Researcher: An arginine sits among leucines on a helix of our target, the HIT domain of Drosophila melanogaster NitFhit, the nitrilase and fragile histidine triad fusion protein. The binder is a 116-residue nanobody.

The target sequence is: DRPFATNIVDKRTIFYESEHCFAFTNLRCVVKGHVLVSTKRVTPRLCGLDCAEMADMFTTVCLVQRLLEKIYQTTSATVTVQDGAQAGQTVPHVHFHIMPRRLGDFGH

The starting design is: QLQLVESGGGLVQAGGSLRLSCTASGSYDAGGWFRQGPGKEREFVAVIIARNGRTYYVDSVKGRFTISRDNAKNTLYLQMNSLKSEDTAVYYCAAITLRNLERDYWGKGTRVTVSS

Backbone model:
């Protein structure tokens, strides 16, 4: 298991780990295939990452995005981070949201 | 260049089993199986993460198919049990490597035909 701020991410939901990051399924899915990529070190803000963490994070994000696009048979994804509470960050621990996307999946 | 060679396809009766193999010429970070049935688009079947052995499957094959990997032989397997006619397809081995995030690697495919 891995910490995610004050929460514990069940190791059964973690499908990939890099040196500094881990990828896991989102328990409250907005879109099928919605995955989170988080740093292993508990830290709340994106600019608090060091250079090795940043490089490893984006490499991991890209791998996960390519996997999700293949699995869900699409060529597009939304990759977002909400950095800080006023941006909607509810868990104070750096994490990216990766969601494979198709035209009309949210509508409108 | 990472090369992938599939084998193990064939004709099998419904309810039967087959085991597909895919030998890789080098290392990869995620390996998987896709299939393309007659008149259909290629669809995802299963993936295994090389570093930790985690697996993920399309719902239609869960409980019937098992993906695995032999690290010593650099070979990816798909054990297919309780086969159904809708499993008839050309099965493709695929891989992704962090060393080249711009390129997917694909085998040429192995045909599986499930007769009733």
């Amino acid at each position: 298991d891995r910490p995610f701020a004050t929460n514990i991410v069940d190791k059964r939901t973690i499908f990939y780990e890099s040196e500094h990051c881990f990828a896991f399924t989102n328990l409250r899915c907005v879109v099928k295939g919605h995955v989170l990529v988080s740093t292993k070190r508990v830290t709340p803000r994106l600019c608090g990452l060091d250079c090795a963490e940043m490089a490893d994070m984006f490499t991991t994000v890209c791998l996960v995005q390519r996997l999700l696009e293949k699995i869900y048979q699409t060529t597009s994804a939304t990759v977002t981070v909400q950095d800080g509470a006023q941006a909607g960050q509810t868990v104070p621990h750096v994490h990216f949201h990766i969601m494979p996307r198709r035209l009309g999946d949210f509508g409108h | 260049q990472l090369q992938l060679v599939e084998s193990g396809g064939g004709l099998v009766q419904a309810g039967g089993s087959l085991r597909l193999s895919c030998t890789a010429s080098g290392s990869y970070d995620a390996g998987g199986w896709f299939r393309q049935g007659p008149g259909k688009e290629r669809e995802f079947v299963a993936v295994i993460i090389a570093r930790n052995g985690r697996t993920y499957y399309v719902d239609s094959v869960k409980g019937r198919f098992t993906i695995s990997r032999d690290n010593a032989k650099n070979t990816l397997y798909l054990q297919m049990n309780s086969l159904k006619s809708e499993d008839t397809a050309v099965y493709y081995c695929a891989a992704i490597t962090l060393r080249n995030l711009e390129r997917d690697y694909w085998g040429k495919g192995t045909r599986v035909t499930v007769s009733s």

Modeller: Every structure here is a prediction, and every change in binding is computed from those structures rather than measured. Numbering runs sequentially along each chain, with no antibody scheme. Each variant carries replacements in the binder and is compared with the working design, the best so far.

Researcher: How does predicted affinity change with I96→L/E102→Q/R103→W?

Modeller: Predicted affinity falls. The replacements reshape a hydrophobic side chain, remove two charges and add a bulky ring. Neither this variant nor the start can be placed reliably on the target, so contacts cannot explain the loss.

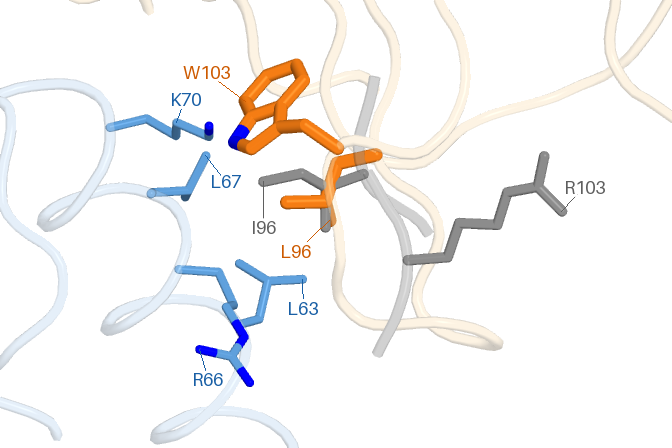
I96→L/R103→W is shown with target L63, R66, L67 and K70, with old side chains gray, new ones orange and target residues blue. The close-ups each come from a single predicted structure, whose polar contacts are dashed; the text follows the consensus of the predictions, so the two can differ.

Researcher: With I49→Y/L98→W, is binding tightened or loosened?

Modeller: Loosened, going by the prediction. Both aliphatic side chains become larger aromatics, but with no dependable pose before or after, I cannot say whether bulk is the trouble.

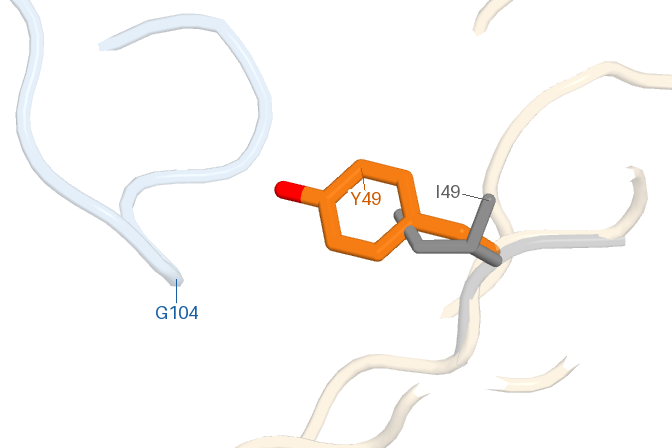
I49→Y is shown with target G104, the old binder overlaid on the new pose.

Researcher: Does L101→Y/R103→Q/D104→M make it bind better?

Modeller: No, it is predicted to bind worse. This stretch of the binder gains a ring and loses a positive and a negative charge. Its placement remains uncertain, and the start stays the working design.

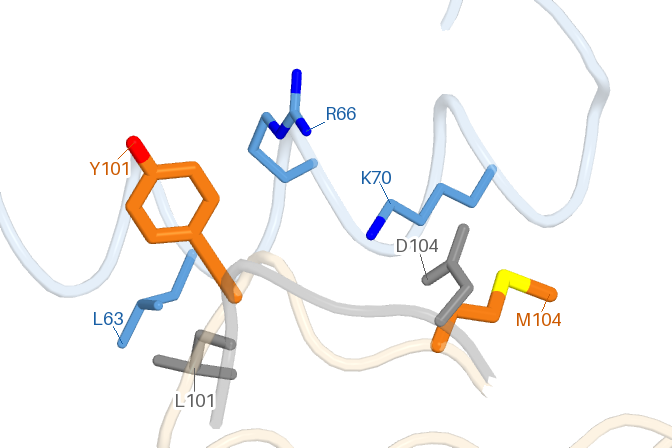
L101→Y/D104→M is shown with target L63, R66 and K70, the old binder overlaid on the new pose.

Researcher: Describe the effect of R51→K/I96→D.

Modeller: Predicted affinity falls. Lysine preserves the positive charge, while aspartate puts an acid in place of a hydrophobic group. Burying that acid could be costly, but no trustworthy pose supports the guess.

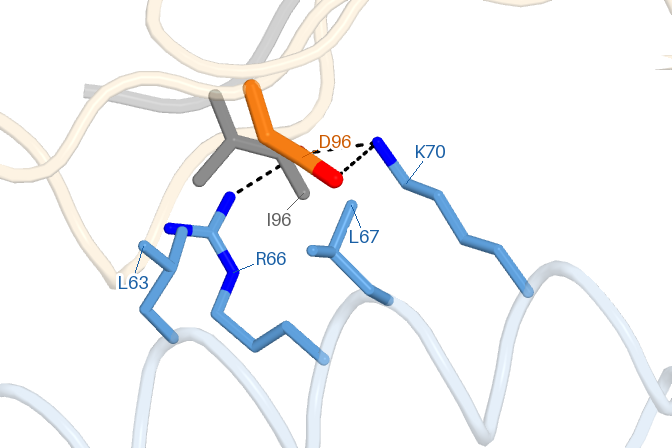
I96→D is shown with target L63, R66, L67 and K70.

Researcher: Does R51→H/N100→D tighten or loosen binding?

Modeller: It loosens it, as modelled. Histidine is mostly neutral and aspartate is acidic, so the binder becomes more negative. There is still no settled interface to interpret.

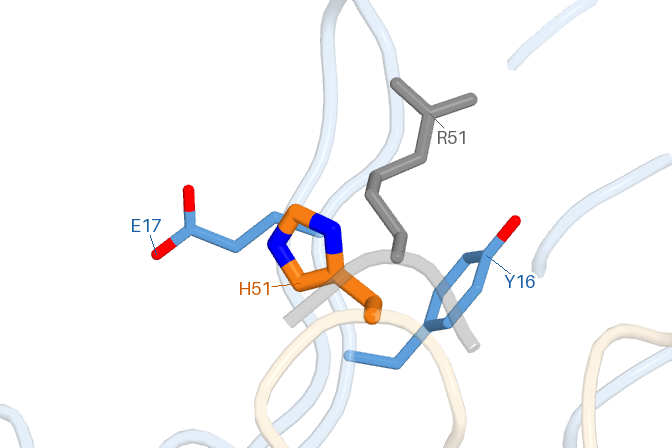
R51→H is shown with target Y16 and E17.

Researcher: Is binding better with I49→F/R54→V/I96→L?

Modeller: No, predicted binding stays about the same. Adding a ring and trading arginine for valine makes the binder more hydrophobic without giving it a definite place on the target.

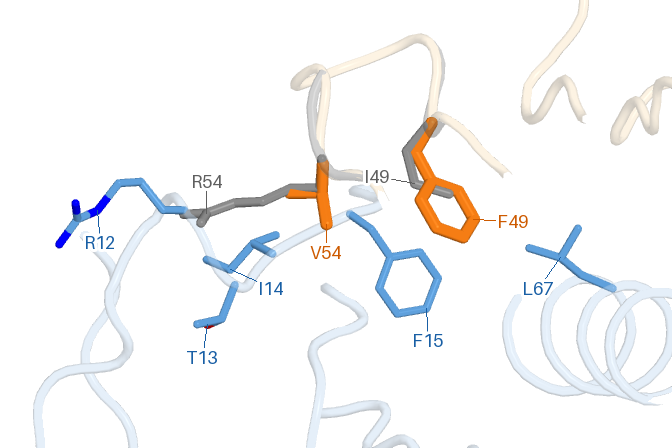
I49→F/R54→V is shown with target R12, T13, I14, F15 and L67, the old binder overlaid on the new pose.

Researcher: What happens with I49→F alone?

Modeller: Predicted affinity holds steady. With the pose unresolved for both isoleucine and phenylalanine, this says little about how much room the position has. The start remains the working design.

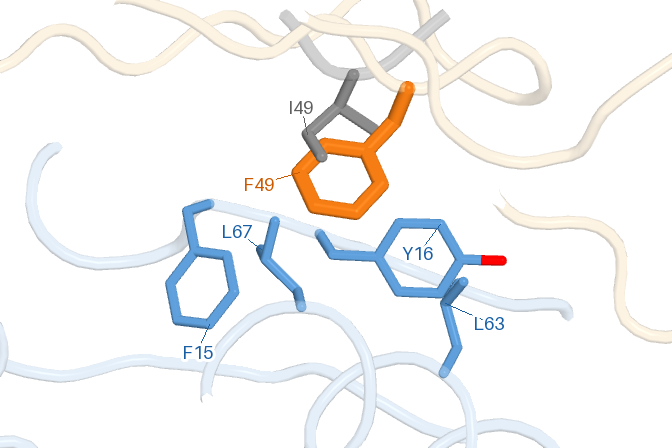
I49→F is shown with target F15, Y16, L63 and L67.

Researcher: With R51→K/N52→T/I96→L, is binding tightened or loosened?

Modeller: Greatly tightened, by the prediction, and this becomes the working design. A well-defined pose appears. Binder K51 hydrogen-bonds to the backbone of target E17, while binder T52 bonds to the backbone of target F15 and rests against F15 and Y16. On the target's helix, R66 and L67 meet binder L96.

Threonine plausibly suits the strand because it offers both a hydroxyl and a small nonpolar surface. It is also the only replacement absent from earlier variants, but those carry other changes, so the credit belongs to the combination.

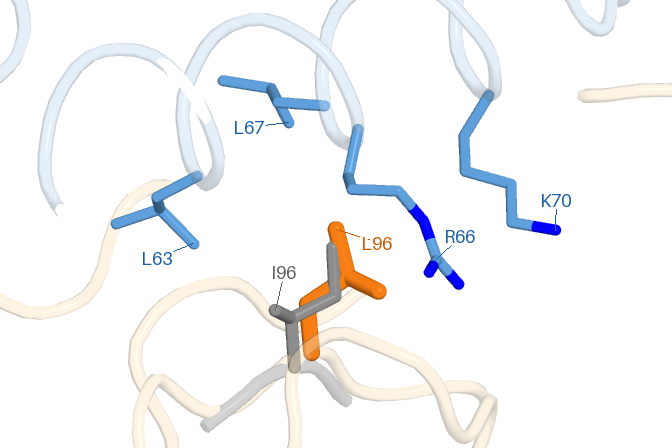
I96→L is shown with target L63, R66, L67 and K70.

Researcher: Does I49→F improve binding on this background?

Modeller: No, it is predicted to bind far worse. Binder I49 lies against target L67, and with phenylalanine the reliable pose disappears. The rigid ring may be hard to accommodate among these neighbours.

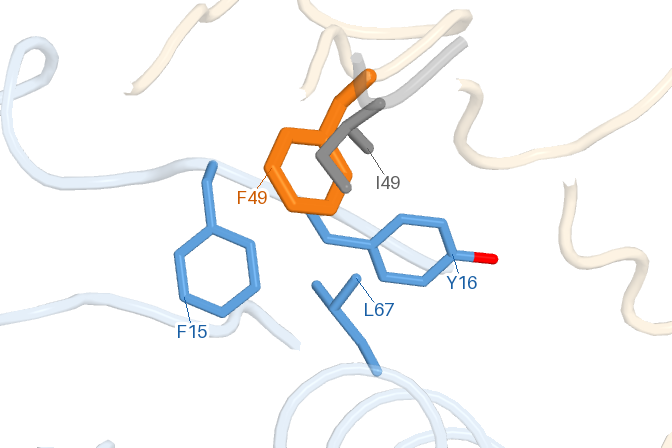
I49→F is shown with target F15, Y16 and L67.

Researcher: Describe the change from I49→F/T52→S/L98→V.

Modeller: Predicted affinity holds steady, so the working design stays. Binder F49 keeps the contact with target L67 and adds F15. Binder S52 retains the bond to target F15 but leaves Y16, and binder V98 reaches target T59 as well as L63. Elsewhere, contacts form with target Y16 and R66, while those from binder R42 and F44 to target Q73 vanish. The smaller side chains may let the binder adjust to the ring.

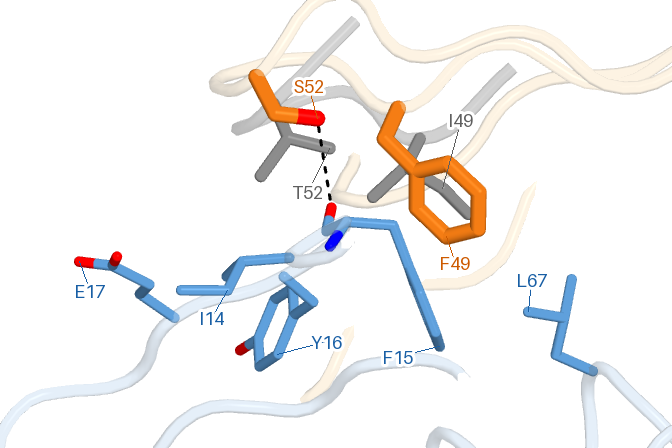
I49→F/T52→S is shown with target I14, F15, Y16, E17 and L67.

Researcher: Is binding tighter or looser with R54→D/D104→E?

Modeller: Much looser, as computed. Binder R54 hydrogen-bonds to the backbone of target K11, R12 and I14, and binder D104 forms salt bridges with target R66 and K70. After the replacements, no pose is dependable. Aspartate cannot donate hydrogen bonds as arginine does, and glutamate moves the other charge outward, so either could contribute.

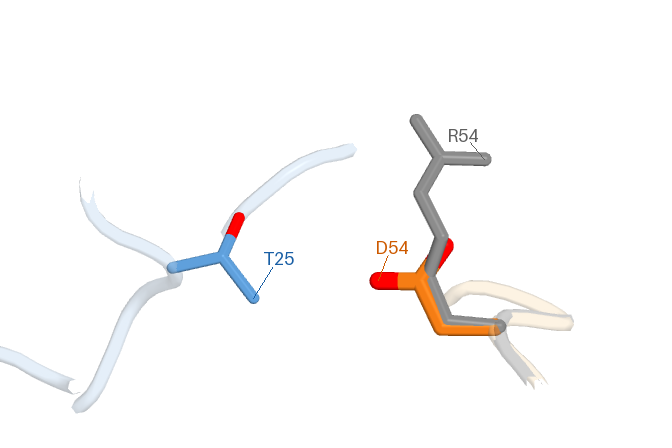
R54→D is shown with target T25, the old binder overlaid on the new pose.

Researcher: Does R54→V/R103→K make it bind better?

Modeller: Yes, predicted binding goes up, and both replacements carry forward. Binder V54 gives up arginine's backbone bonds and its contact with target R12, keeping only target F15. Binder R103 just grazes target R66, and lysine there has no consistent partner. Binder L96 gains target L63, though some packing against target F15 and Q73 is lost elsewhere.

Those hydrogen bonds thus seem dispensable. A compact hydrophobic group may cost less to immobilize and strip of water, although neither replacement is isolated.

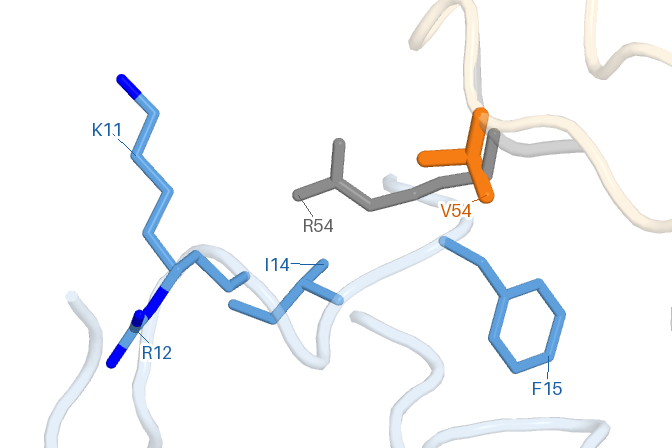
R54→V is shown with target K11, R12, I14 and F15.

Researcher: How does affinity respond to K51→R/K103→Y?

Modeller: Predicted affinity holds steady, and neither is kept. Binder R51 makes the same backbone bond to target E17 as lysine, leaning on Y16 instead of E17. Binder Y103 only skims target R66, so its ring seems to add little.

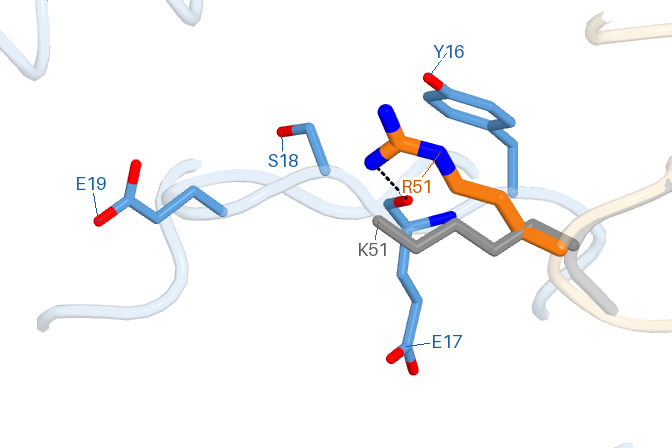
K51→R is shown with target Y16, E17, S18 and E19.

Researcher: With L98→V, is binding tightened or loosened?

Modeller: Slightly tightened, by the prediction, and valine joins the working design. Binder L98 touches target L63, whereas V98 touches both T59 and L63. The shorter side chain, branched nearer the backbone, may sit more snugly against the helix.

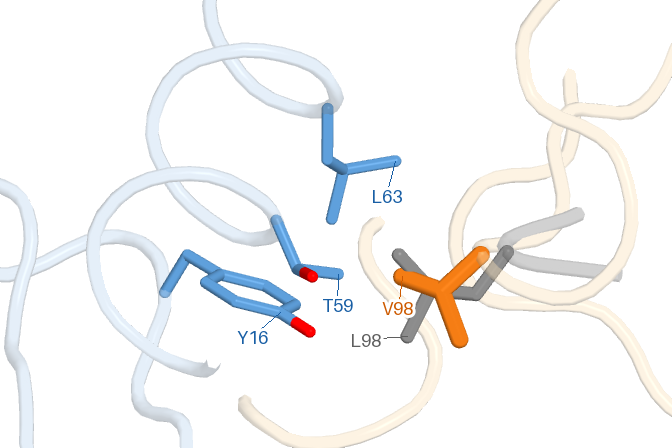
L98→V is shown with target Y16, T59 and L63.

Researcher: Is binding better with T52→D/D104→E?

Modeller: No, predicted binding is far worse. Binder D52 loses threonine's backbone bond to target F15 and merely brushes the strand. Binder E104 keeps the salt bridge to target K70 but loses the one to R66. Packing on target L67 and I71 also thins, despite new contacts at Y16 and R66. An acid beside the target's aromatic rings and E17 is probably unfavorable, but both replacements may matter.

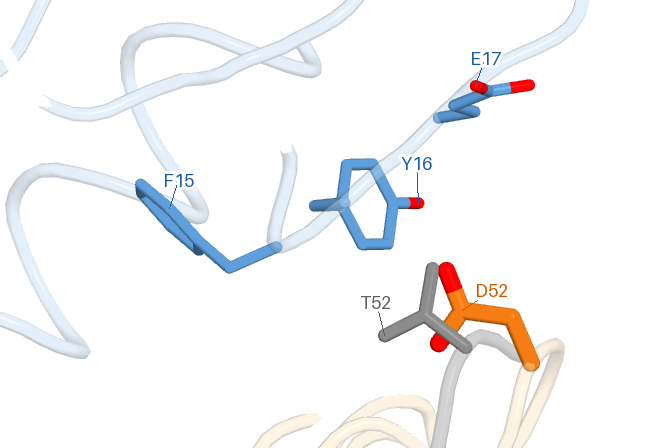
T52→D is shown with target F15, Y16 and E17.

Researcher: Describe the effect of I49→F on the present working design.

Modeller: Predicted affinity falls. The ring adds target F15 to the existing L67 contact, but binder Y56 shifts from target I71 to F15 and L27. Binder V47 also loses target I71, and binder T52 loses target Y16. The extra bulk appears to gain its contact at its neighbours' expense, and binder V98 is apparently not enough to compensate.

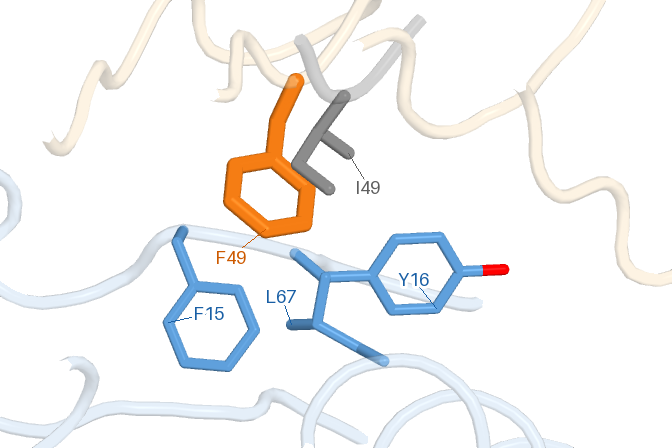
I49→F is shown with target F15, Y16 and L67.

Researcher: Does T52→L/D104→E tighten or loosen binding?

Modeller: It loosens it, as modelled. Binder L52 spreads across target I14, F15 and Y16 but lacks threonine's backbone bond. Binder E104 again bridges only to target K70, and binder K62 comes near the like charge of target R28. The added nonpolar contact seems not to repay these costs, though their shares cannot be separated.

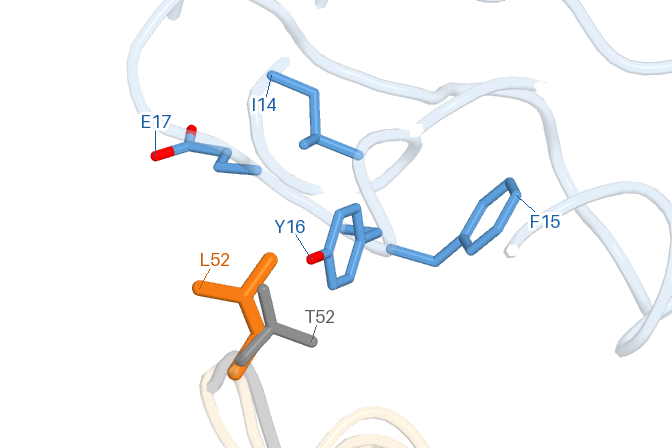
T52→L is shown with target I14, F15, Y16 and E17.

Researcher: Does K51→R/T52→S make it bind better?

Modeller: No, predicted binding stays about the same, and neither is kept. In the current working design, binder K51 only grazes target E17 and S18, and arginine finds no lasting partner. Binder S52 loses the packing against target F15 and Y16 but keeps the backbone bond, suggesting that the hydroxyl matters more than threonine's methyl group.

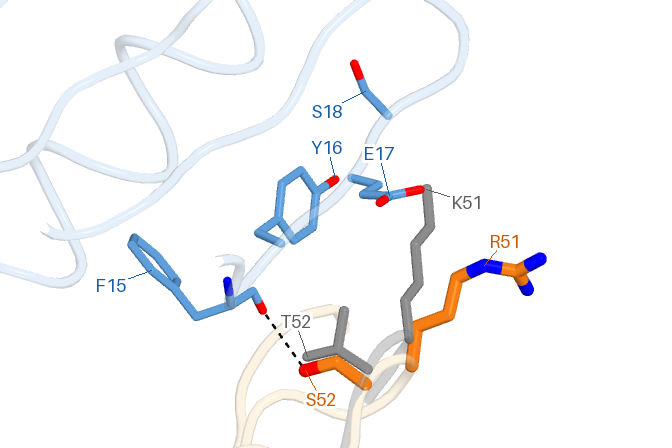
K51→R/T52→S is shown with target F15, Y16, E17 and S18.

Researcher: What change comes from D29→E?

Modeller: Predicted affinity holds steady, so aspartate stays. The longer acid keeps touching target L63 and reaches Y16, which binder I49 now meets too. These additions bring no evident benefit, perhaps because neither target residue complements the charge.

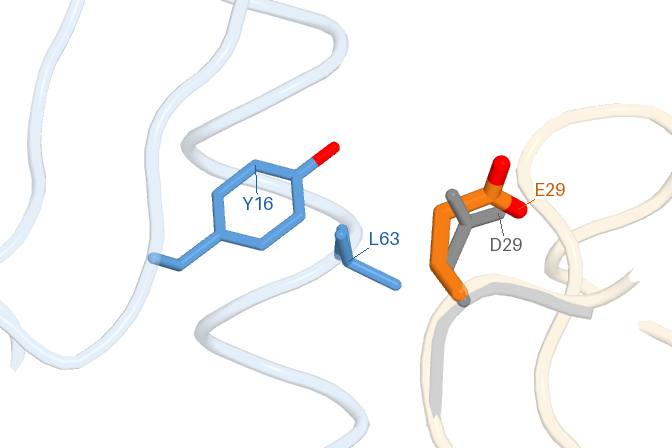
D29→E is shown with target Y16 and L63.

Researcher: Which design is best overall?

Modeller: The one carrying R51→K/N52→T/R54→V/I96→L/L98→V/R103→K. It is predicted to bind far better than the start, with a confidently modelled interface.

Its sequence is: QLQLVESGGGLVQAGGSLRLSCTASGSYDAGGWFRQGPGKEREFVAVIIAKTGVTYYVDSVKGRFTISRDNAKNTLYLQMNSLKSEDTAVYYCAALTVRNLEKDYWGKGTRVTVSS

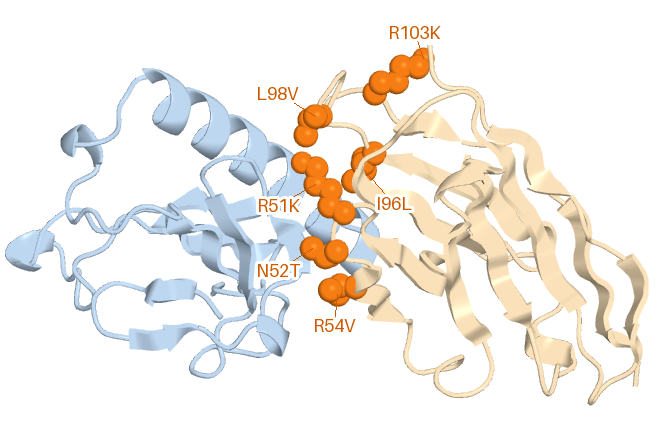
The whole final complex shows the target in pale blue and the binder in pale orange, with side chains that differ from the start as orange spheres.

Researcher: What does this target want from a binder?

Modeller: The predictions favor a binder spanning the target's aromatic strand and its helix. At the strand, they favor threonine or serine at binder position 52, bonding to the backbone of target F15, with a compact valine at 54 against that same residue.

Along the helix, they favor moderately sized aliphatic side chains. Binder I49 meets target L67, binder L96 meets target R66 and L67, binder V98 meets target T59 and L63, and binder L101 meets target C62 and L63. Binder D104 supplies a short acid pairing with both target R66 and K70. Binder F34, R42, F44, V47 and Y56 cover target K70, I71 and Q73, though no variant tests them. Binder positions 29, 51 and 103 look more forgiving.

The predictions disfavor phenylalanine at binder position 49, which at best breaks even. They also argue against acids at 52, 54 or 96, losing the hydroxyl at 52, and lengthening D104 to glutamate, although each of those warnings rests on combined replacements.